A methionine on one of the target's helices lay beneath the starting binder, within a greasy patch beside a strand whose backbone was open for pairing. The target was a helix-turn-helix protein from Microbacteriaceae, and the binder was an 88-residue minibinder. All structures and outcomes described here are a model's predictions, plausible but untested by experiment.

Target sequence: MRSSPIRDAATLGLVLRHARIQRGLTQTDLAEILDVHQSYIAGMEAGKSVKAVERLLEMARETGVTIIAEVDDDPVSGPRGNR

Starting binder: SNLETVTARVRRKGGRTITIRLRWDPDKMRDLGPEVEAVAAEILPNRGEEEARAIAEEAVKKNPGVKSPAQSRVLIALLSFLIRLLAA

Predicted starting complex, target first:
Amino acid sequence: MRSSPIRDAATLGLVLRHARIQRGLTQTDLAEILDVHQSYIAGMEAGKSVKAVERLLEMARETGVTIIAEVDDDPVSGPRGNR
Amino acid sequence: SNLETVTARVRRKGGRTITIRLRWDPDKMRDLGPEVEAVAAEILPNRGEEEARAIAEEAVKKNPGVKSPAQSRVLIALLSFLIRLLAA
């Protein structure tokens, strides 16, 4: 099992990047789908959260809700290949 | 020790399955639905929310571990946001 709780912006960013790549999307592609600027996606993936993201994660922590996301890996790609 | 779980599994064209779980203690959850909704709207504008909300509503509203409409609202808001963000 390759899931971890999403408790901070850095982890959310890693999961977001993995999910996007597994769908074969560029950051620009995802930005168009979500109707945001590409730099917003890039920042979020790098863990440079906007204030609203930090508030959302704080509310989850304060209410005792644990967020867990799993993205099935492509067997050819594997979990992060550069070790 | 009565943790409940709701799960949404979403598969998009050309992609893999993304599984999103929320795990919570029904006795400790706070009534923050409107706040979560407002913050989620600040992060992602309105595009694409209809399908994600439908998926989240189905998963949450049939879950016997949800003890109140207030809990349902929090979980739907969170799950819908995560489906939009991660399974777009």

That methionine, Met59, met the binder's first helix and a loop. The binder's second strand paired with the target from Thr66 to Asp72, and its third helix covered hydrophobic target residues including Leu16, Leu56 and Ile67. Every mutation below was made in the binder, on the best design so far.

The first step changed isoleucine 18 to valine, arginine 21 to threonine and arginine 23 to glutamate, all in the second strand. The isoleucine had touched the target's Val71, the arginines had made backbone hydrogen bonds with Ile68 and Thr66 respectively, and Arg21 had formed a salt bridge with Glu70. Predicted binding went up, and all three mutations were kept. The salt bridge disappeared, but the other contacts survived. Threonine and valine favor strands and may have steadied the pairing.

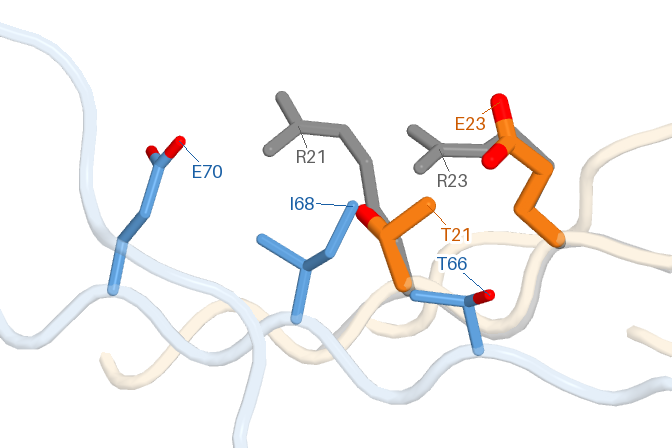
Arginine 21 to threonine and arginine 23 to glutamate beside the target's Thr66, Ile68 and Glu70, with old side chains gray, new ones orange and target residues blue. Only one of the repeated predictions is pictured each time, with dashes for its possible hydrogen bonds; a bond that most other predictions lack is treated as absent in the text.

Next came tryptophan 24 to phenylalanine, at a strand position resting on the target's Val65, and serine 72 to arginine, at a third-helix position with no lasting target contact. Computed binding was about the same, so neither was kept. Phe24 still covered Val65, suggesting that a smaller ring sufficed, and Arg72 found no partner.

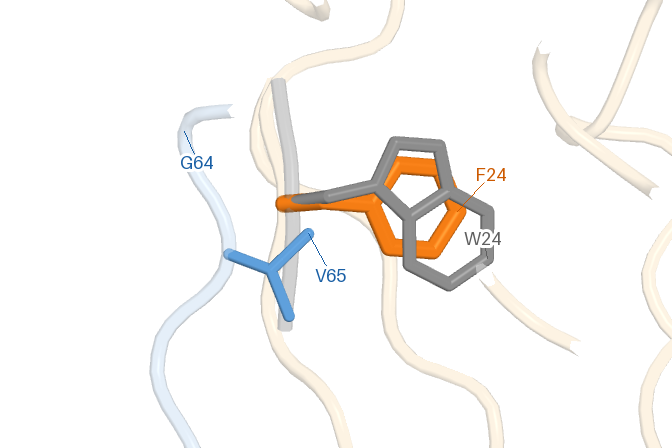
Tryptophan 24 to phenylalanine, with the target's Gly64 and Val65.

Step three combined threonine 21 to serine, leucine 22 to glutamate and valine 36 to isoleucine. These residues had, respectively, paired with the target's Ile68, lain against Val65 and Ile67, and touched Met59. The variant was a far poorer predicted binder and was dropped. The model could not place it reliably, perhaps because glutamate put a charge against hydrophobic side chains.

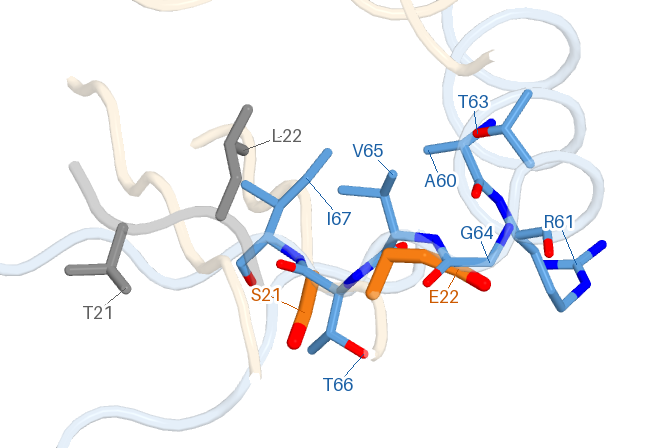
Leucine 22 to glutamate and threonine 21 to serine, laid onto the earlier design's pose near the target's Val65, Thr66 and Ile67.

Step four changed glutamate 23 to glutamine, where the backbone paired with the target's Thr66, and leucine 82 to arginine, where the third helix met Ile67. Computed binding fell sharply, and both were discarded. Gln23 added contact with Ile68 and Arg82 reached Ala69, but the binder's Thr17 lost its pairing with the target's Asp72. Burying arginine's charge was probably costly despite the added contacts.

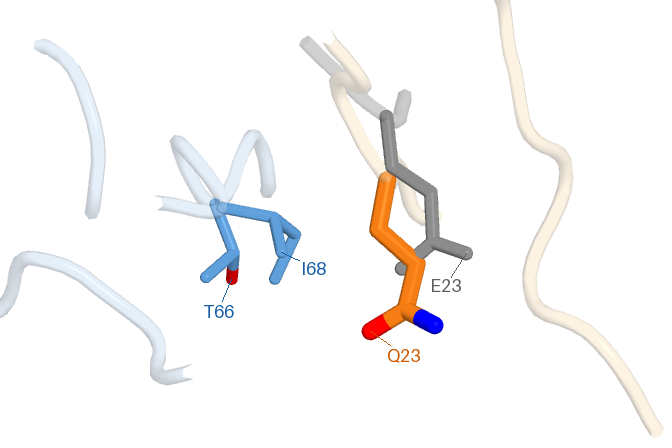
Glutamate 23 to glutamine, with the target's Thr66 and Ile68.

In step five, the mutations were threonine 17 to arginine and, in a loop, arginine 47 to valine. The threonine had paired with the target's Asp72, and the arginine had formed a salt bridge with Asp35. Predicted binding hardly moved, and the best design so far stood. Arg17 kept the backbone bond and Val47 still touched Asp35, so the salt bridge seemed dispensable.

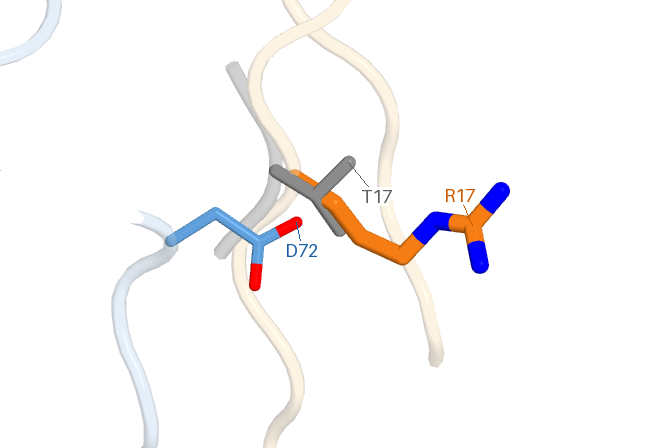
Threonine 17 to arginine, with the target's Asp72.

Step six brought isoleucine 20 to lysine, glutamate 23 to phenylalanine and leucine 82 to aspartate. The first had grazed the target's Ile68 and Ala69, the second had paired with Thr66, and the third had rested on Ile67. This design was expected to be a much weaker binder and was set aside. It had no dependable bound arrangement, plausibly because two hydrophobic positions had become charged.

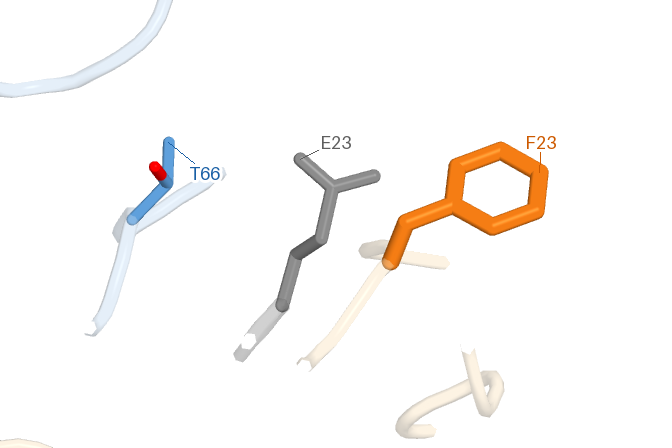
Glutamate 23 to phenylalanine, laid onto the earlier design's pose beside the target's Thr66.

Step seven tried glutamate 42 to arginine, arginine 47 to methionine and arginine 84 to lysine. The first two had formed salt bridges with the target's Arg55 and Asp35, while the third had brushed Leu34. Computed binding stayed level, and none was retained. Both bridges vanished and Lys84 settled against Leu34. Charge pairs exposed to water often contribute little, which may have been true here.

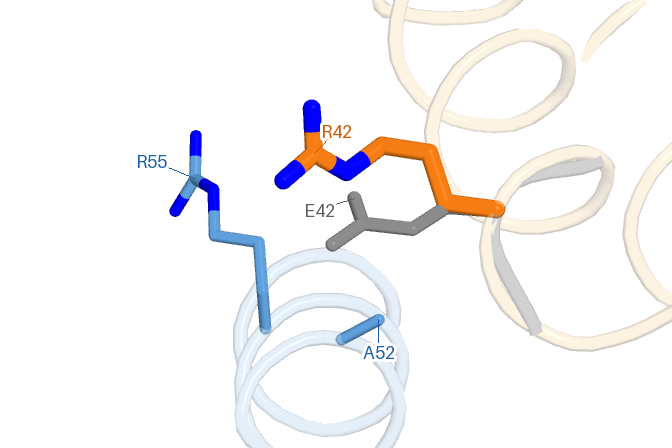
Glutamate 42 to arginine, with the target's Ala52 and Arg55.

Step eight changed arginine 30 to histidine, in a loop skimming the target's Glu62 and Thr63, along with alanine 87 to glutamine and alanine 88 to tyrosine. Both alanines had lightly touched the target's Arg23, and Ala88 also Leu30, Ile33 and Leu34. The variant was an equally good predicted binder and was not adopted. His30 lay closer against its neighbors, Gln87 had no stable contact, and Tyr88 covered Ile33 and Leu34 while its backbone bonded to Arg23. Why these gains did not help was unclear.

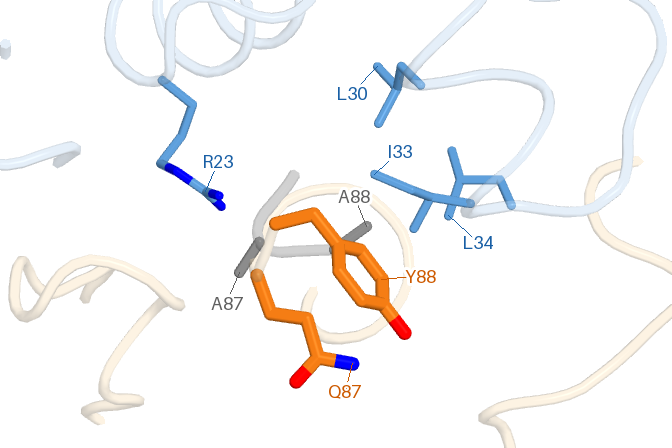
Alanine 88 to tyrosine and alanine 87 to glutamine, with the target's Arg23, Leu30, Ile33 and Leu34.

Step nine paired valine 36 to isoleucine, in the first helix against the target's Met59, with glycine 65 to alanine, in a loop without lasting target contact. The result was expected to be a stronger binder and became the best design so far. Ile36 stayed on Met59, the binder's Leu32 regained a contact there lost in step one, and its Asp25 paired with the target's Gly64. Isoleucine may have filled the patch better, or alanine may have stiffened the loop. Either way, Ile36 alone seemed an unlikely cause of the drop in step three.

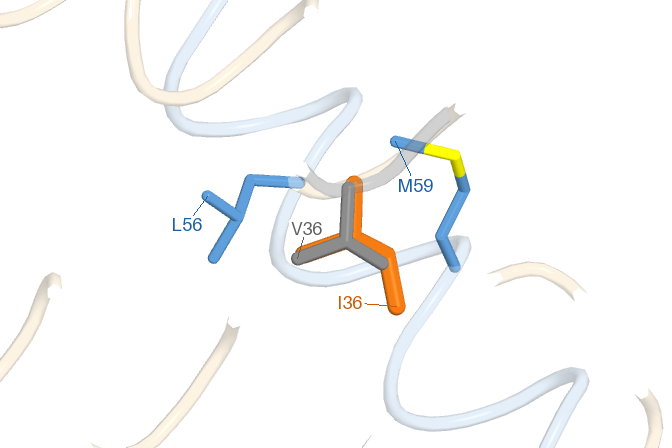
Valine 36 to isoleucine, with the target's Leu56 and Met59.

Step ten tested glycine 14 to aspartate, at a loop position with no regular partner, and leucine 82 to alanine, over the target's Ile67. Computed binding went down, so both were left behind. Asp14 only grazed the target's Gln22 and Arg23, and Ala82 scarcely reached Ile67. Together with the earlier charged replacements, this suggested that position 82 needed hydrophobic bulk.

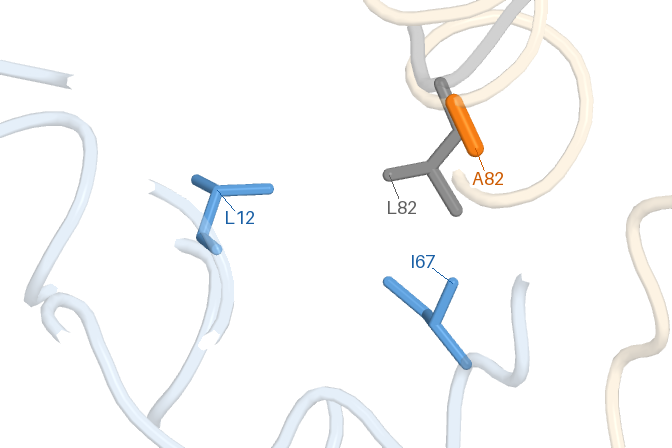
Leucine 82 to alanine, with the target's Leu12 and Ile67.

In step eleven came glutamate 23 to serine, aspartate 25 to arginine and isoleucine 36 to glutamine, whose partners on the target had been Thr66, Gly64 and Met59. Predicted binding dropped steeply, and the set was rejected. Ser23 stayed paired, but Arg25 lost Gly64, Gln36 left Met59, and the binder's Val39 came off the target's Ala52 and Leu56. A polar side chain may have unseated the first helix.

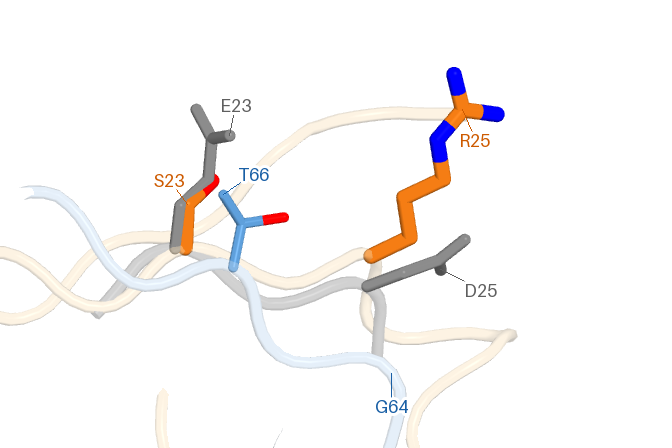
Glutamate 23 to serine and aspartate 25 to arginine, with the target's Gly64 and Thr66.

Step twelve introduced arginine 16 to tyrosine, arginine 30 to lysine and valine 74 to isoleucine. Arg16 had hydrogen-bonded to the target's Gln22 and touched Asp73 and Asp74, Arg30 had skimmed Glu62 and Thr63, and Val74 had rested on Thr63. Computed binding was essentially unchanged, and nothing was carried forward. Tyr16 spread over the target's Ala19, Gln22, Arg23 and Val71, Lys30 bonded to Thr63 through its backbone, and Ile74 made only slight contact. Gains and losses may have cancelled.

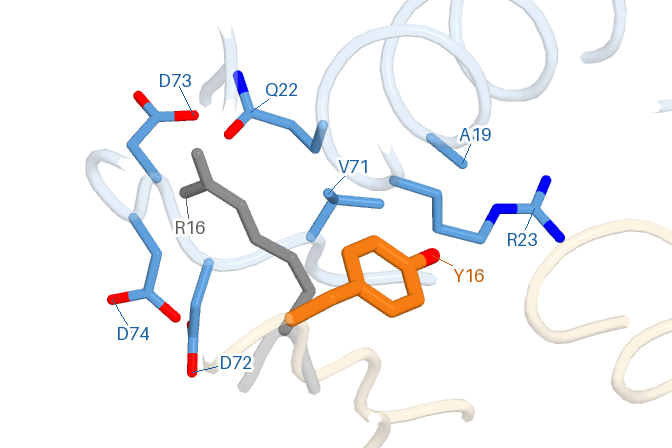
Arginine 16 to tyrosine among the target's Ala19, Gln22, Arg23 and Val71 to Asp74.

Step thirteen made the mutations leucine 22 to valine, arginine 30 to aspartate and leucine 32 to threonine. Leu22 had covered the target's Val65 and Ile67, Arg30 had lain near Glu62 and Thr63, and Leu32 had touched Met59 and Thr63. A much poorer predicted binder resulted and was dropped. Val22 lost Ile67, Asp30 had no partner and Thr32 kept only Thr63. The shorter side chains probably left the hydrophobic patch underfilled.

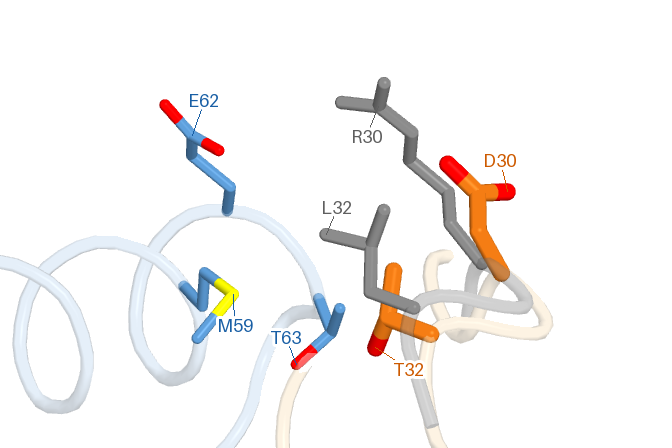
Leucine 32 to threonine and arginine 30 to aspartate, with the target's Met59, Glu62 and Thr63.

Step fourteen changed leucine 75 to lysine and alanine 87 to valine, third-helix positions in faint contact with the target's Val65 and Arg23, respectively. Computed binding went far down, and neither stayed. Lys75 lost its contact, Val87 still brushed Arg23, and the binder's Ala88 left the target's Leu34. Such small shifts did not explain the drop; the binder's own fold may have suffered.

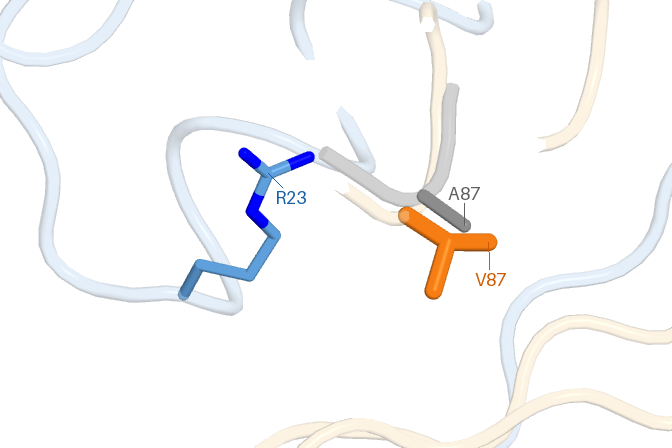
Alanine 87 to valine, with the target's Arg23.

Step fifteen joined isoleucine 20 to arginine, beside the target's Ile68 and Ala69, with isoleucine 36 to leucine, on Met59. The variant was expected to be a far weaker binder and was not kept. Leu36 held Met59, but Arg20 made no lasting contact, and the binder's Thr17 and Thr19 lost their backbone bonds to the target's Asp72 and Glu70. As with lysine earlier, a charge at position 20 may have disrupted the strand.

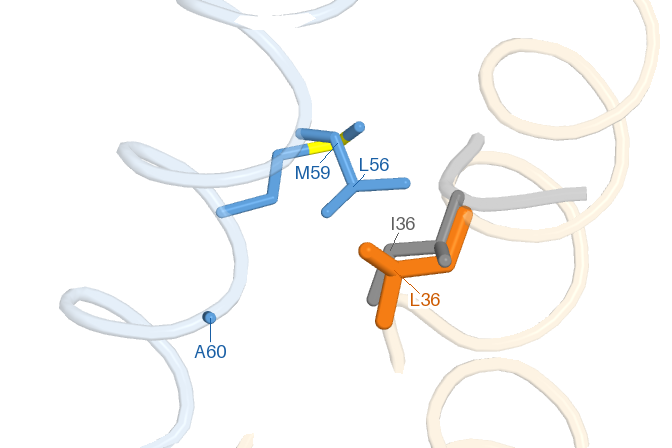
Isoleucine 36 to leucine, with the target's Leu56, Met59 and Ala60.

Step sixteen comprised leucine 22 to phenylalanine, asparagine 46 to histidine and leucine 85 to alanine. Leu22 had covered the target's Val65 and Ile67, Asn46 had no regular partner, and Leu85 had nestled against Leu12, Leu16 and Met44. Predicted binding went down, and the best design so far remained. Phe22 kept both contacts and His46 brushed the target's Asp35, but Ala85 only grazed Leu16 and Arg23, likely leaving a cavity.

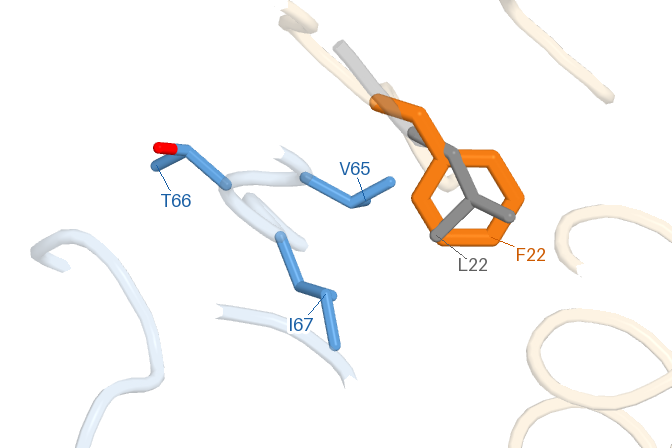
Leucine 22 to phenylalanine, with the target's Val65, Thr66 and Ile67.

Step seventeen changed arginine 12 to threonine, glycine 14 to aspartate and leucine 86 to phenylalanine. Arg12, in the first strand, had pressed against the like charge of the target's Arg23, Gly14 had no steady partner, and Leu86 had touched Val15 and Leu16. This was a better predicted binder, and all three were kept. Thr12 still touched Arg23, Asp14 formed a salt bridge with it, and Phe86 extended to Ile6, Leu12, Ala19 and Ala69 while its backbone bonded to Arg23. Relieved repulsion and a fuller pocket could both have helped. Asp14 had made no such bridge in step ten, so its role probably depended on the accompanying mutations.

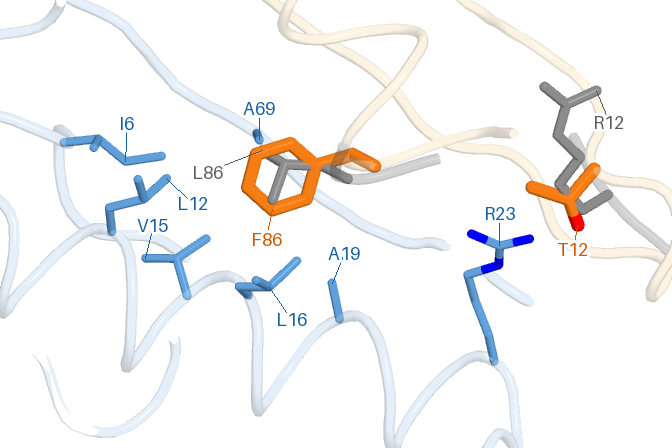
Leucine 86 to phenylalanine and arginine 12 to threonine, with the target's Ile6, Leu12, Val15, Leu16, Ala19, Arg23 and Ala69.

That design was the best overall, carrying the mutations from steps one, nine and seventeen. It was a far better predicted binder than the start, with a confidently modelled interface.

Final binder: SNLETVTARVRTKDGRTVTITLEWDPDKMRDLGPEIEAVAAEILPNRGEEEARAIAEEAVKKNPAVKSPAQSRVLIALLSFLIRLFAA

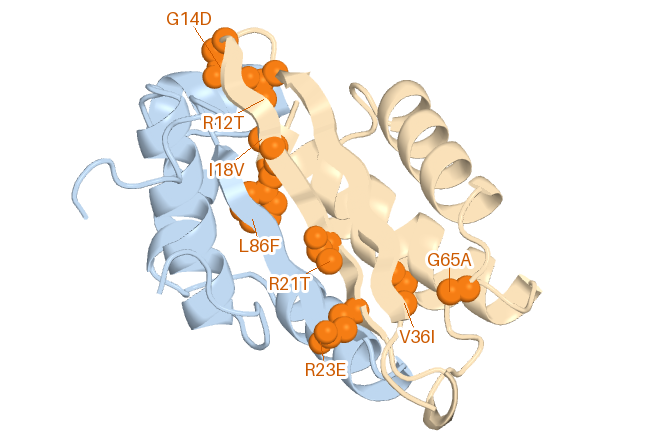
The final complex, with the target pale blue, the binder pale orange and side chains that differ from the start as orange spheres.

For this target, the predictions favored a binder strand paired continuously from the target's Gly64 to Asp72, supported by hydrophobic side chains. In the binder, that meant leucine at 22 and 82 over the target's Val65 and Ile67, an aromatic ring at 24, and Leu32, Ile36, Val39 and Ile43 along the target helix bearing Leu56 and Met59. The pocket around the target's Leu12 and Leu16 suited leucine at binder position 85 and phenylalanine at 86. Near the target's Arg23, a neutral residue at 12 and an acid at 14 were favored, whereas the salt bridges from binder positions 21, 42 and 47 appeared optional.

The predictions argued against charges at binder positions 20, 22, 75 and 82, polar residues at 32 and 36, and smaller side chains at 22, 82 and 85. Because mutations always came in groups, each of these preferences remained an inference.